Heavy and light chain edits against a DUF3253 domain-containing protein

Target, a DUF3253 domain-containing protein from Bacteroidota (possibly one domain of it): MPQHTDISASILLTATQRGPEKSTCPSEIARKLFPGDWRGHMTEVVDAAIDLHHQGKVMITQKGAAVDVNHIKGPIRIKII
Starting antibody Fv, heavy chain and light chain: VH: QVQLQQPGAEVVKPGASVRLSCKASGYDFTDHYLNWVKQRPGQGLEWIGNIYAKEDEVNHNEKFKSKATLTADTSSSTAYMQLSSLTSDDSAVYYCARLAINRYQKDYWGQGTTLTVSS VL: DVQMTQSPASLSVSVGETVTITCRASENINRYLAWYQQKQGKSPQLLVYAASNLEAGVPSRFSGSGSGTQYSLKINSLQSEDFGSYYCQHFLGLPLTFGSGTKLEIK

Predicted structure:
């Protein structure tokens, strides 16, 4: 079972492969790590993305703008920084 | 090389509609937000909205939600903005832009379309 | 919606002078702020992103600073090519909003 650190590593790898001008999303990560039950792991992926944001490693966006990570509502995208 | 091409000018009558185009090249058109920005003569900039064609996502500034309809044709990499019920207040330069939101992105702007609403 | 209050509206200054343009956001925007230069008849060009990072190719006489609700663009040793309009723009959430602009005229 992928752990929080495995999720964080997958986010970083995928966001890096997309490059700084593109983005990934939690569903892309969840489908990669939890192919049989990706919807059930979306919260864990979002939590890992927020941790990476606090570490200064990714930027979380919504609808083409930055987002306040304390007030996320709806789908996000994740960009390498 | 990223380019956003817009026609230079459009002249239309009050009450009509117009569809402004923005043809993108040099990047994956569907996987970036494309923004529309209005600038009235001698005035500042207003964000109208954006489109993300990969997800069929459109977001509007509430001020423009009933005025502007944003669409895209992925086969031609062209974004469109239709402006309806035109008045003299709609006379402006309209830009399409791919806006940077982090320190590694670059901004790309079209050259703008000057729309004149004239009787 | 976040409102951006930009000042001054215009300045008339000489080459070699130093200028500061300010923007105040109606709420904390966490340094998600850009500065644009617009020459007459041209599209806006990005100068500074994320409050303080110069875009590639922008002269080092430009600098951005600020945090929270207060932000500034400083132009040291003004050159004749610096005239035009300057706008701040926030990008924390939608709608994106611009400051009202500062028209910089060279004497």
């Amino acid at each position: 079972m992928p752990q929080h650190t495995d999720i964080s590593a997958s986010i970083l790898l995928t966001a890096t492969q997309r490059g700084p001008e593109k983005s990934t999303c939690p569903s892309e990560i969840a489908r990669k790590l939890f192919p049989g039950d990706w919807r059930g792991h979306m919260t864990e992926v979002v939590d890992a993305a927020i941790d990476l944001h606090h570490q200064g490693k990714v930027m979380i966006t919504q609808k083409g703008a930055a987002v306040d990570v304390n007030h996320i509502k709806g789908p996000i995208r994740i960009k390498i920084i | 090389q990223v380019q956003l091409q817009q026609p230079g000018a459009e002249v239309v009558k009050p009450g009509a509609s117009v569809r402004l185009s923005c043809k993108a090249s040099g990047y994956d058109f569907t996987d970036h937000y494309l923004n529309w920005v209005k600038q009235r003569p001698g005035q500042g900039l207003e964000w109208i909205g954006n489109i993300y064609a990969k997800e069929d996502e459109v977001n509007h500034n509430e001020k423009f939600k009933s005025k502007a309809t944003l669409t895209a044709d992925t086969s031609s990499s062209t974004a469109y903005m239709q402006l309806s019920s035109l008045t003299s207040d709609d006379s402006a330069v309209y830009y399409c832009a791919r806006l940077a939101i982090n320190r590694y992105q670059k901004d790309y702007w079209g050259q703008g379309t000057t729309l004149t609403v004239s009787s | 919606d976040v409102q951006m209050t930009q000042s001054p509206a215009s300045l008339s200054v000489s080459v070699g002078e130093t200028v500061t343009i300010t923007c105040r956001a109606s709420e904390n925007i966490n340094r998600y702020l850009a500065w644009y230069q617009q020459k007459q008849g041209k599209s806006p060009q990005l100068l500074v992103y994320a409050a303080s990072n110069l875009e590639a190719g922008v002269p080092s006489r430009f600098s951005g600073s600020g945090s929270g609700t207060q932000y500034s663009l400083k132009i040291n040793s003004l050159q004749s090519e610096d005239f035009g309009s300057y706008y701040c723009q926030h990008f924390l959430g939608l709608p994106l909003t611009f400051g009202s602009g500062t028209k910089l005229e060279i004497k």

Where does the antibody sit? It covers a patch of target loops, around Pro20 to Ser23 and Lys63 to Asp68, with neighbouring strand residues such as Met59, Thr61, Arg77 and Lys79. Much of the patch is positively charged: Arg18, Lys22, Lys63, Arg77 and Lys79. In the starting design, heavy Asp28 and Asp31 form salt bridges with target Lys22 and Arg18, heavy Tyr33 lies against Lys63 and Gly64, and the light chain runs along Ala65 to Val67. Residues are numbered sequentially along each chain, and CDR-H1 to H3 and CDR-L1 to L3 are the binding loops of the heavy and light chains. No experiment stands behind any of this: the structures and the effects on binding are all computed.

1. What do heavy R103E, in CDR-H3, and light N30Q, in CDR-L1, do together? The pair is predicted to strengthen binding and becomes the best design so far. Heavy position 103 has no steady target contact before or after. Light Asn30 has none either, but Gln30 hydrogen-bonds to target Asp68. The longer side chain may help by reaching that residue, though the two edits are not separated.

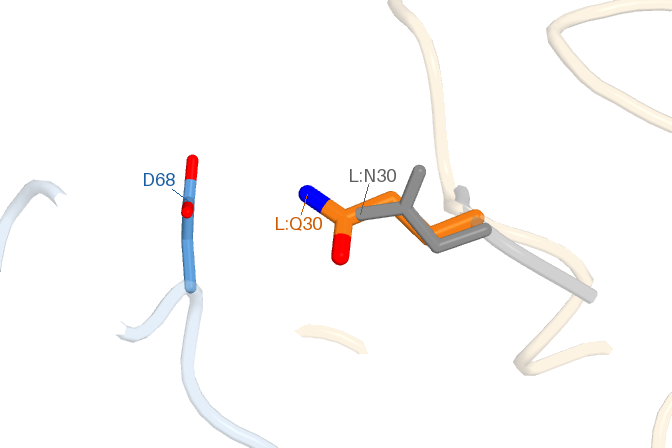
Light N30Q, old side chain gray and new one orange, with target Asp68 in blue. Only one of the repeated predictions is pictured each time, with dashes for its possible hydrogen bonds; the text follows the consensus of the predictions, so the two can differ.

2. What if heavy D31N, in CDR-H1, is joined by light Q30A, in CDR-L1? This is a far poorer predicted binder, so the best design so far stays. Heavy Asp31 has a salt bridge with target Arg18 and contacts Lys22; Asn31 keeps only a faint touch on Lys22. Light Ala30 loses the hydrogen bond to Asp68. Removing a negative charge beside two positive residues probably contributes, but the shares of the two edits are unknown.

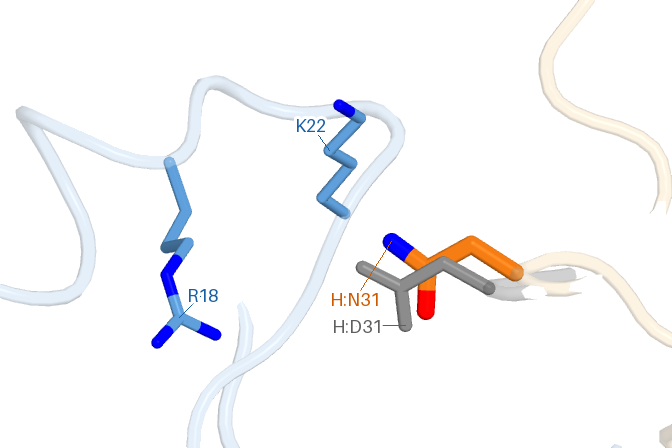
Heavy D31N, with target Arg18 and Lys22.

3. How does the design respond to heavy Y33T, in CDR-H1, plus heavy I101H, in CDR-H3? The predicted effect is strongly negative, and neither edit is kept. Thr33 still touches target Gly64 but no longer Lys63, while His101 loses the contacts Ile101 makes with Thr61 and Lys79. Heavy Asp28 also lets go of Lys22, and a new hydrogen bond from heavy Gln105 to Lys79 does not make up for it. Smaller and more polar side chains probably cover this surface less well.

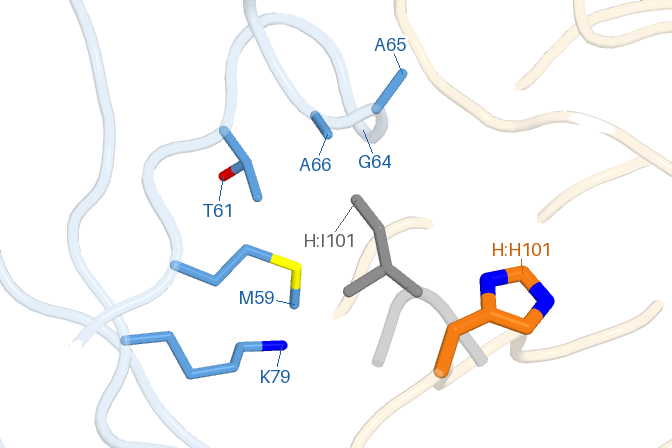
Heavy I101H, with target Met59, Thr61, Gly64, Ala65, Ala66 and Lys79.

4. What follows from heavy Y104N, in CDR-H3, with light F91L, in CDR-L3? Together they make a better predicted binder, and both are carried forward. Heavy Asn104 stays against target Pro20 and Ile81 and adds a hydrogen bond to the backbone of Ile80, which its polar side chain allows. Light Leu91 keeps the backbone-to-backbone hydrogen bond with Ala66. Which edit brings the gain is not settled.

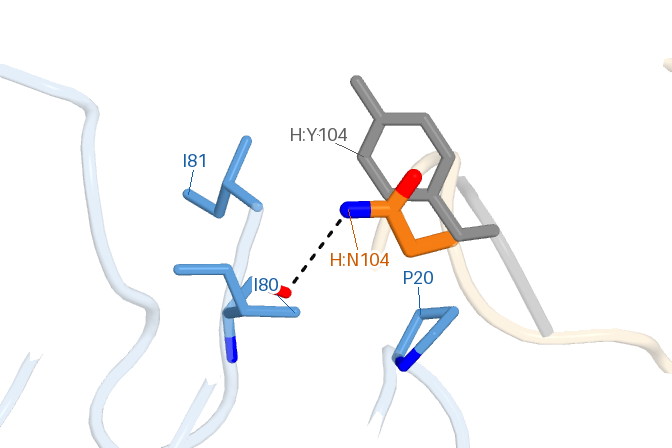
Heavy Y104N, with target Pro20, Ile80 and Ile81.

5. Does heavy N104L, in CDR-H3, matter when it comes with light I29V, in CDR-L1? Hardly: predicted binding is about unchanged, and the best design so far stays. Leu104 gives up the hydrogen bond to the backbone of target Ile80 and the contact with Pro20, keeping Ile81. Meanwhile heavy Ile101 gains Ala66 and heavy Gln105 gains Met59, which may offset the loss. Light position 29 has no steady target contact either way.

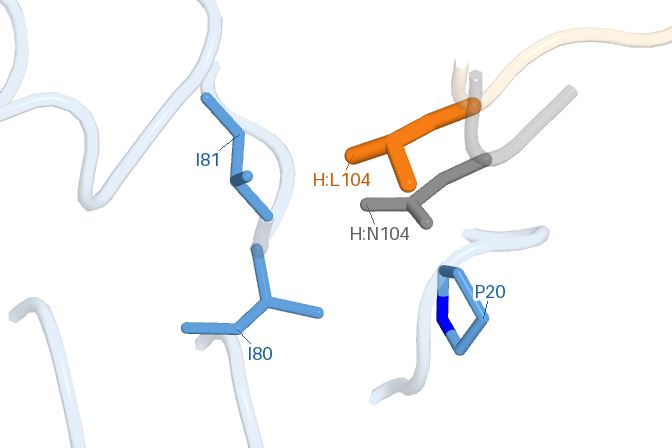
Heavy N104L, with target Pro20, Ile80 and Ile81.

6. What comes of heavy T30A, in CDR-H1, and heavy Y52F, in CDR-H2? The pair is predicted to strengthen binding and becomes the best design so far. Position 30 has no steady target contact before or after. Tyr52 only grazes target Arg77, whereas Phe52 lies against it, and heavy Glu55 gains a salt bridge with the same arginine. An aromatic ring can sit well against an arginine side chain, a likely part of the benefit. In exchange, heavy Asp31 loses a salt bridge with Lys22, though heavy Asp28 regains contact there.

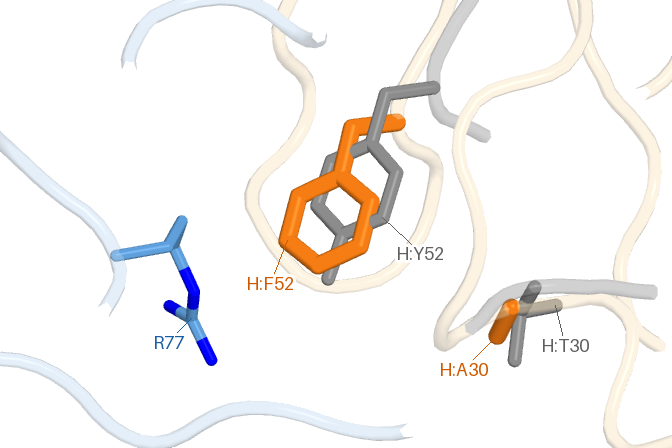
Heavy Y52F and T30A, with target Arg77.

7. And heavy F52H, in CDR-H2, alongside light L94I, in CDR-L3? The result is a poorer predicted binder, and the edits are dropped. His52 has no steady contact with target Arg77, where Phe52 has one. Light Ile94 still rests on Lys63, as Leu94 does. The lost aromatic contact with Arg77 is the more visible change, so it is the likelier cause, but not a proven one.

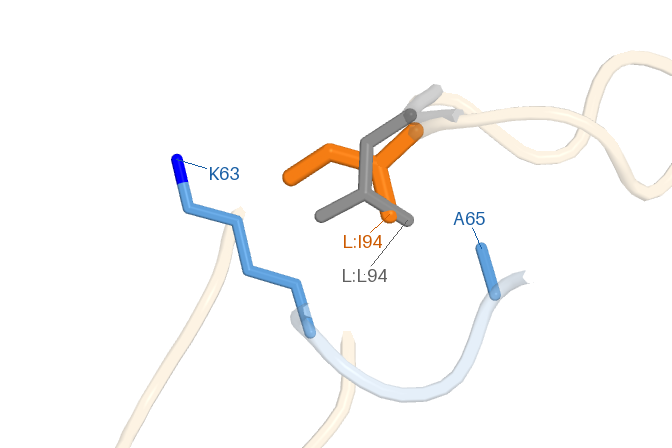
Light L94I, with target Lys63 and Ala65.

8. Can heavy R98K, in CDR-H3, and light L91R, in CDR-L3, be accommodated? They are predicted to weaken binding, so the best design so far is unchanged. Lys98 keeps the salt bridge with target Glu21, and light Arg91 keeps the backbone-to-backbone hydrogen bond with Ala66. Heavy Gln105 loses Lys79 while light Leu94 gains Ala65. These contacts do not clearly explain the drop.

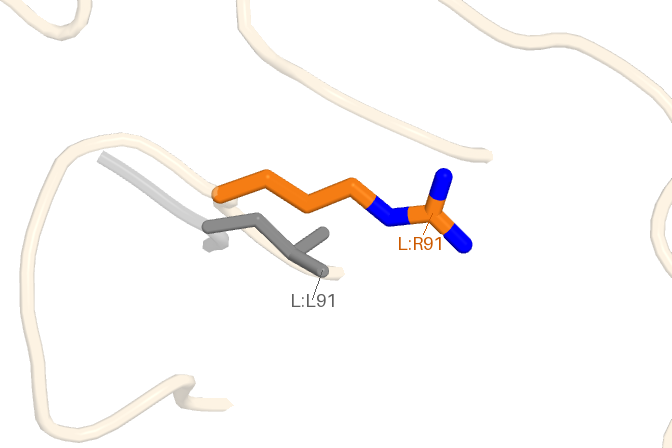
Light L91R, with no target residue close enough to be drawn.

9. What does the pairing of heavy D28N, in CDR-H1, and light G93H, in CDR-L3, change? Predicted binding gets worse, and neither edit is adopted. Asp28 has a salt bridge with target Lys22; Asn28 just brushes it. Light His93 retains the backbone-to-backbone hydrogen bond with Ala66. Heavy Asn104 gains a hydrogen bond to the backbone of Ile80, but heavy Gln105 loses Lys79. Losing the negative charge opposite a lysine is a plausible reason, though the bulkier light residue could also contribute.

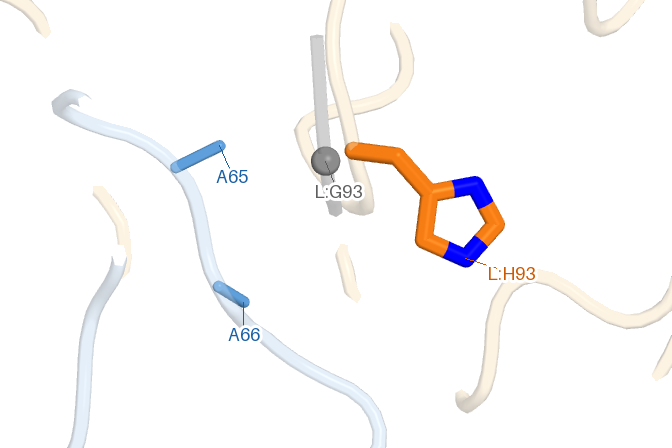
Light G93H, with target Ala65 and Ala66.

10. Do heavy N102V and heavy N104Y, both in CDR-H3, shift the balance? No real change is predicted, so the best design so far stands. Val102 keeps target Met59 and adds Thr61, while Tyr104 trades Pro20 for Ile81. Nearby, heavy Ile101 swaps Met59 for Gly64 and Ala66, and light Leu94 gains Ala65. Contacts are rearranged rather than plainly lost, which fits the flat result.

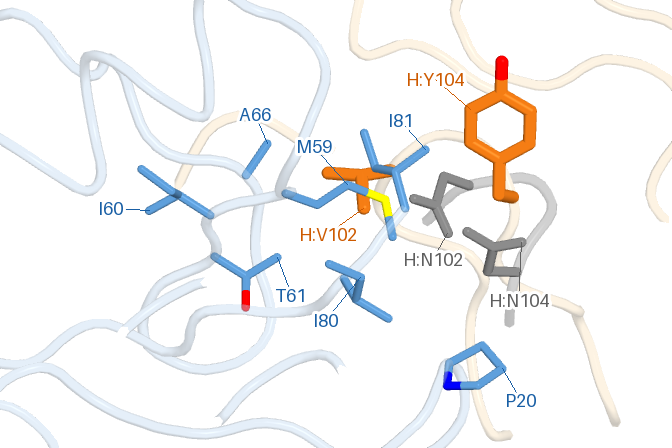
Heavy N102V and N104Y, with target Pro20, Met59, Ile60, Thr61, Ala66, Ile80 and Ile81.

11. How does heavy N104L, in CDR-H3, fare with light L96G, in CDR-L3? This combination is a poorer predicted binder and is not kept. Leu104 holds target Pro20 and adds Ile81, so its own contacts do not account for the loss. Light Gly96 gives up a faint touch on Gly64 and Ala65. Since N104L is about neutral in trial 5, on an earlier background, the removal of the leucine side chain at light 96 is the likelier cause.

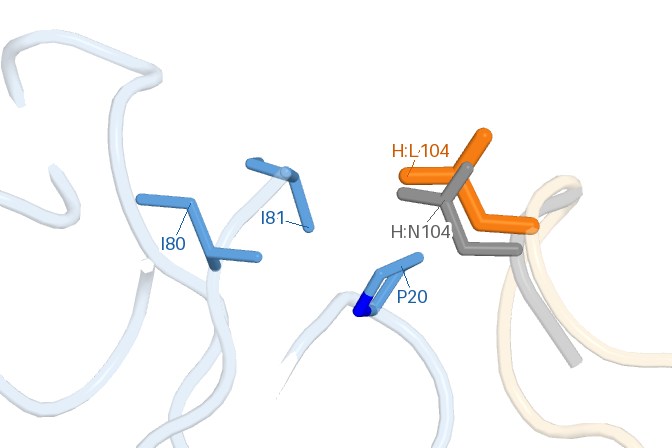
Heavy N104L, with target Pro20, Ile80 and Ile81.

12. What about heavy Y33N, in CDR-H1, with light G93F, in CDR-L3? Binding is predicted to weaken greatly, and the best design so far remains. Tyr33 lies on target Lys63 and Gly64, and light Gly93 shares a backbone-to-backbone hydrogen bond with Ala66. For the edited pair the model gives no placement it trusts, so the new contacts cannot be read, nor the blame divided.

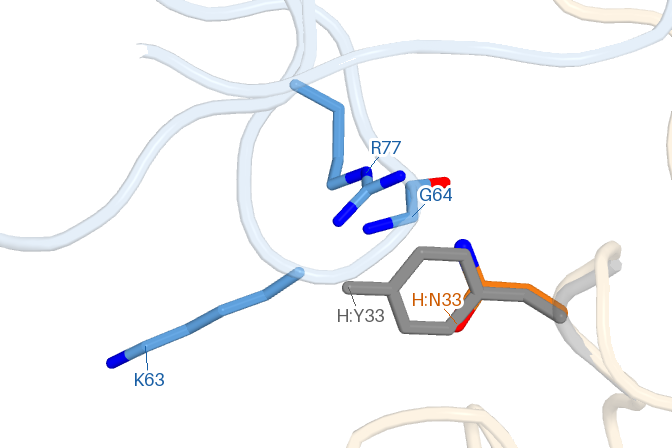
Heavy Y33N, laid onto the earlier design's pose, with target Lys63, Gly64 and Arg77.

13. Does a negative charge suit heavy position 33, as Y33E in CDR-H1, when heavy R98S, in CDR-H3, comes with it? The predicted effect is negative, and both edits are left out. Glu33 makes only slight contact with target Gly64 and none listed with Lys63, while Ser98 loses the salt bridge with Glu21. New salt bridges from heavy Asp31 to Lys22 and heavy Glu57 to Arg77 do not compensate. Losing the broad aromatic surface of Tyr33 is one likely factor.

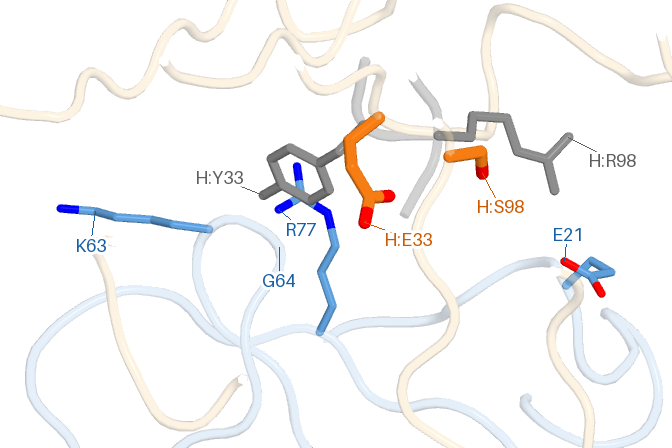
Heavy Y33E and R98S, with target Glu21, Lys63, Gly64 and Arg77.

14. What happens with heavy D31K and heavy Y33V, both in CDR-H1? The pair is a much poorer predicted binder, and the best design so far carries on. Lys31 has no steady target contact, where Asp31 has a salt bridge with Arg18 and touches Lys22. Val33 keeps Gly64 but loses Lys63. Putting a positive charge near Arg18 and Lys22 probably brings repulsion, though the loss of Tyr33 is mixed in.

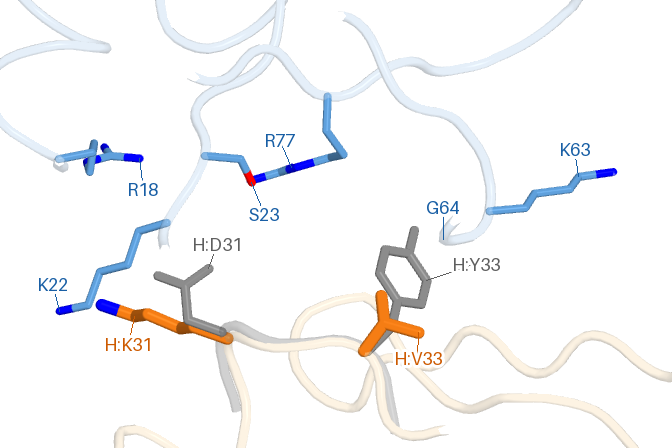
Heavy Y33V and D31K, with target Arg18, Lys22, Ser23, Lys63, Gly64 and Arg77.

15. Can two tyrosines, heavy R98Y and heavy Q105Y, serve in CDR-H3? Predicted binding stays about level, so the best design so far is retained. Tyr98 loses the salt bridge with target Glu21. Tyr105 keeps Lys79 and adds Thr61, while heavy Asp31 and His32 gain hydrogen bonds to Ser23 and Lys79. The larger aromatic surface at 105 may help balance the lost charge pair.

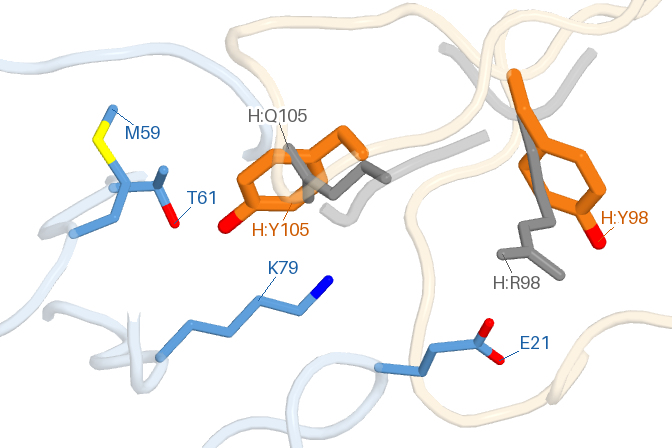
Heavy Q105Y and R98Y, with target Glu21, Met59, Thr61 and Lys79.

16. Is there room for heavy N50Y, in CDR-H2, together with light L92D, in CDR-L3? The predicted effect is strongly negative, and neither goes forward. Asn50 hydrogen-bonds to the backbone of target Lys63, and light Leu92 rests on Ala66 and Val67. The model cannot settle on a position for the edited pair. A charged side chain in place of leucine beside nonpolar residues is a poor match, which may contribute, as may the much larger residue at 50.

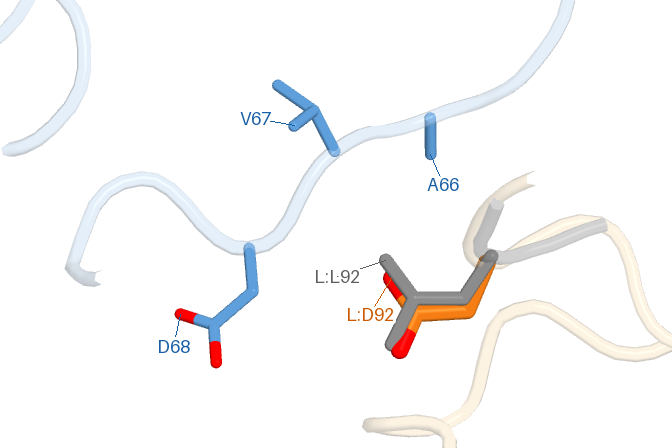
Light L92D, laid onto the earlier design's pose, with target Ala66, Val67 and Asp68.

17. Finally, what do heavy Y33K, in CDR-H1, and light Y32W, in CDR-L1, bring? They are predicted to weaken binding by a wide margin, and the best design so far is kept. Tyr33 covers target Lys63 and Gly64, and light Tyr32 touches Ala66. No reliable placement emerges for the edited pair. A lysine facing Lys63 would probably be unfavorable, but the light chain edit cannot be cleared.

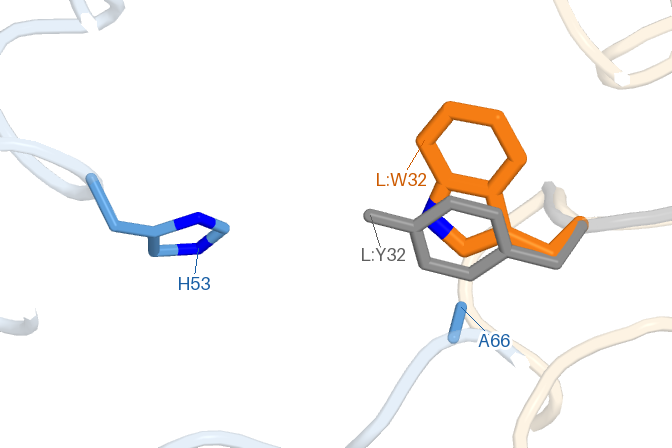
Light Y32W, laid onto the earlier design's pose, with target His53 and Ala66.

Which design is best overall? It is the one from trial 6, carrying heavy T30A, Y52F, R103E and Y104N with light N30Q and F91L, and it is a far better predicted binder than the start.

Best design, heavy chain and light chain: VH: QVQLQQPGAEVVKPGASVRLSCKASGYDFADHYLNWVKQRPGQGLEWIGNIFAKEDEVNHNEKFKSKATLTADTSSSTAYMQLSSLTSDDSAVYYCARLAINENQKDYWGQGTTLTVSS VL: DVQMTQSPASLSVSVGETVTITCRASENIQRYLAWYQQKQGKSPQLLVYAASNLEAGVPSRFSGSGSGTQYSLKINSLQSEDFGSYYCQHLLGLPLTFGSGTKLEIK

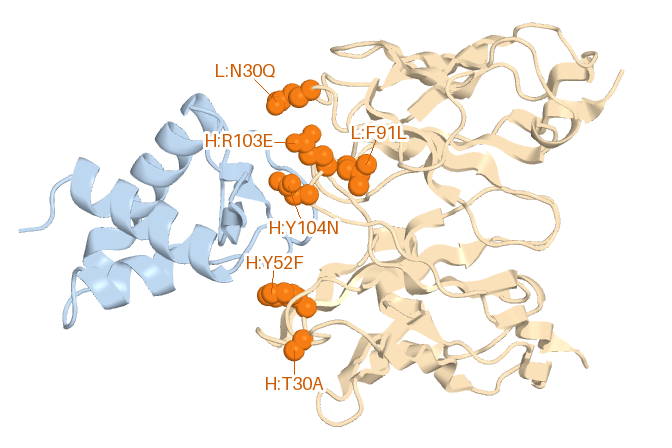
The whole final complex, target pale blue and binder pale orange, with the side chains that differ from the start as orange spheres.

What does this target want from a binder? The predictions favor negative charge in CDR-H1: heavy Asp28 facing Lys22, and Asp31 facing Arg18 and Lys22. They also favor tyrosine at heavy 33, against Lys63 and Gly64; Thr, Asn, Glu, Val and Lys all come out worse there, though always with a second edit. At heavy 52, phenylalanine against Arg77 looks better than tyrosine or histidine, again with partners present.

Keeping heavy Asn50, which bonds to the backbone of Lys63, and nonpolar light Leu92, beside Ala66 and Val67, looks prudent, as does small Gly93 on the light chain. Each of these rests on combined edits.

Other positions are more forgiving. Heavy 104 accepts Asn, Leu or Tyr with little change in some pairings, and heavy Arg98 can give up its salt bridge with Glu21 when Q105Y comes too. Light Gln30 arrives with a gain, but its bond to Asp68 is absent from the final predicted interface, so its value is uncertain.

What is best avoided? Extra positive charge near Arg18, Lys22 and Lys63, and small or charged replacements for Tyr33.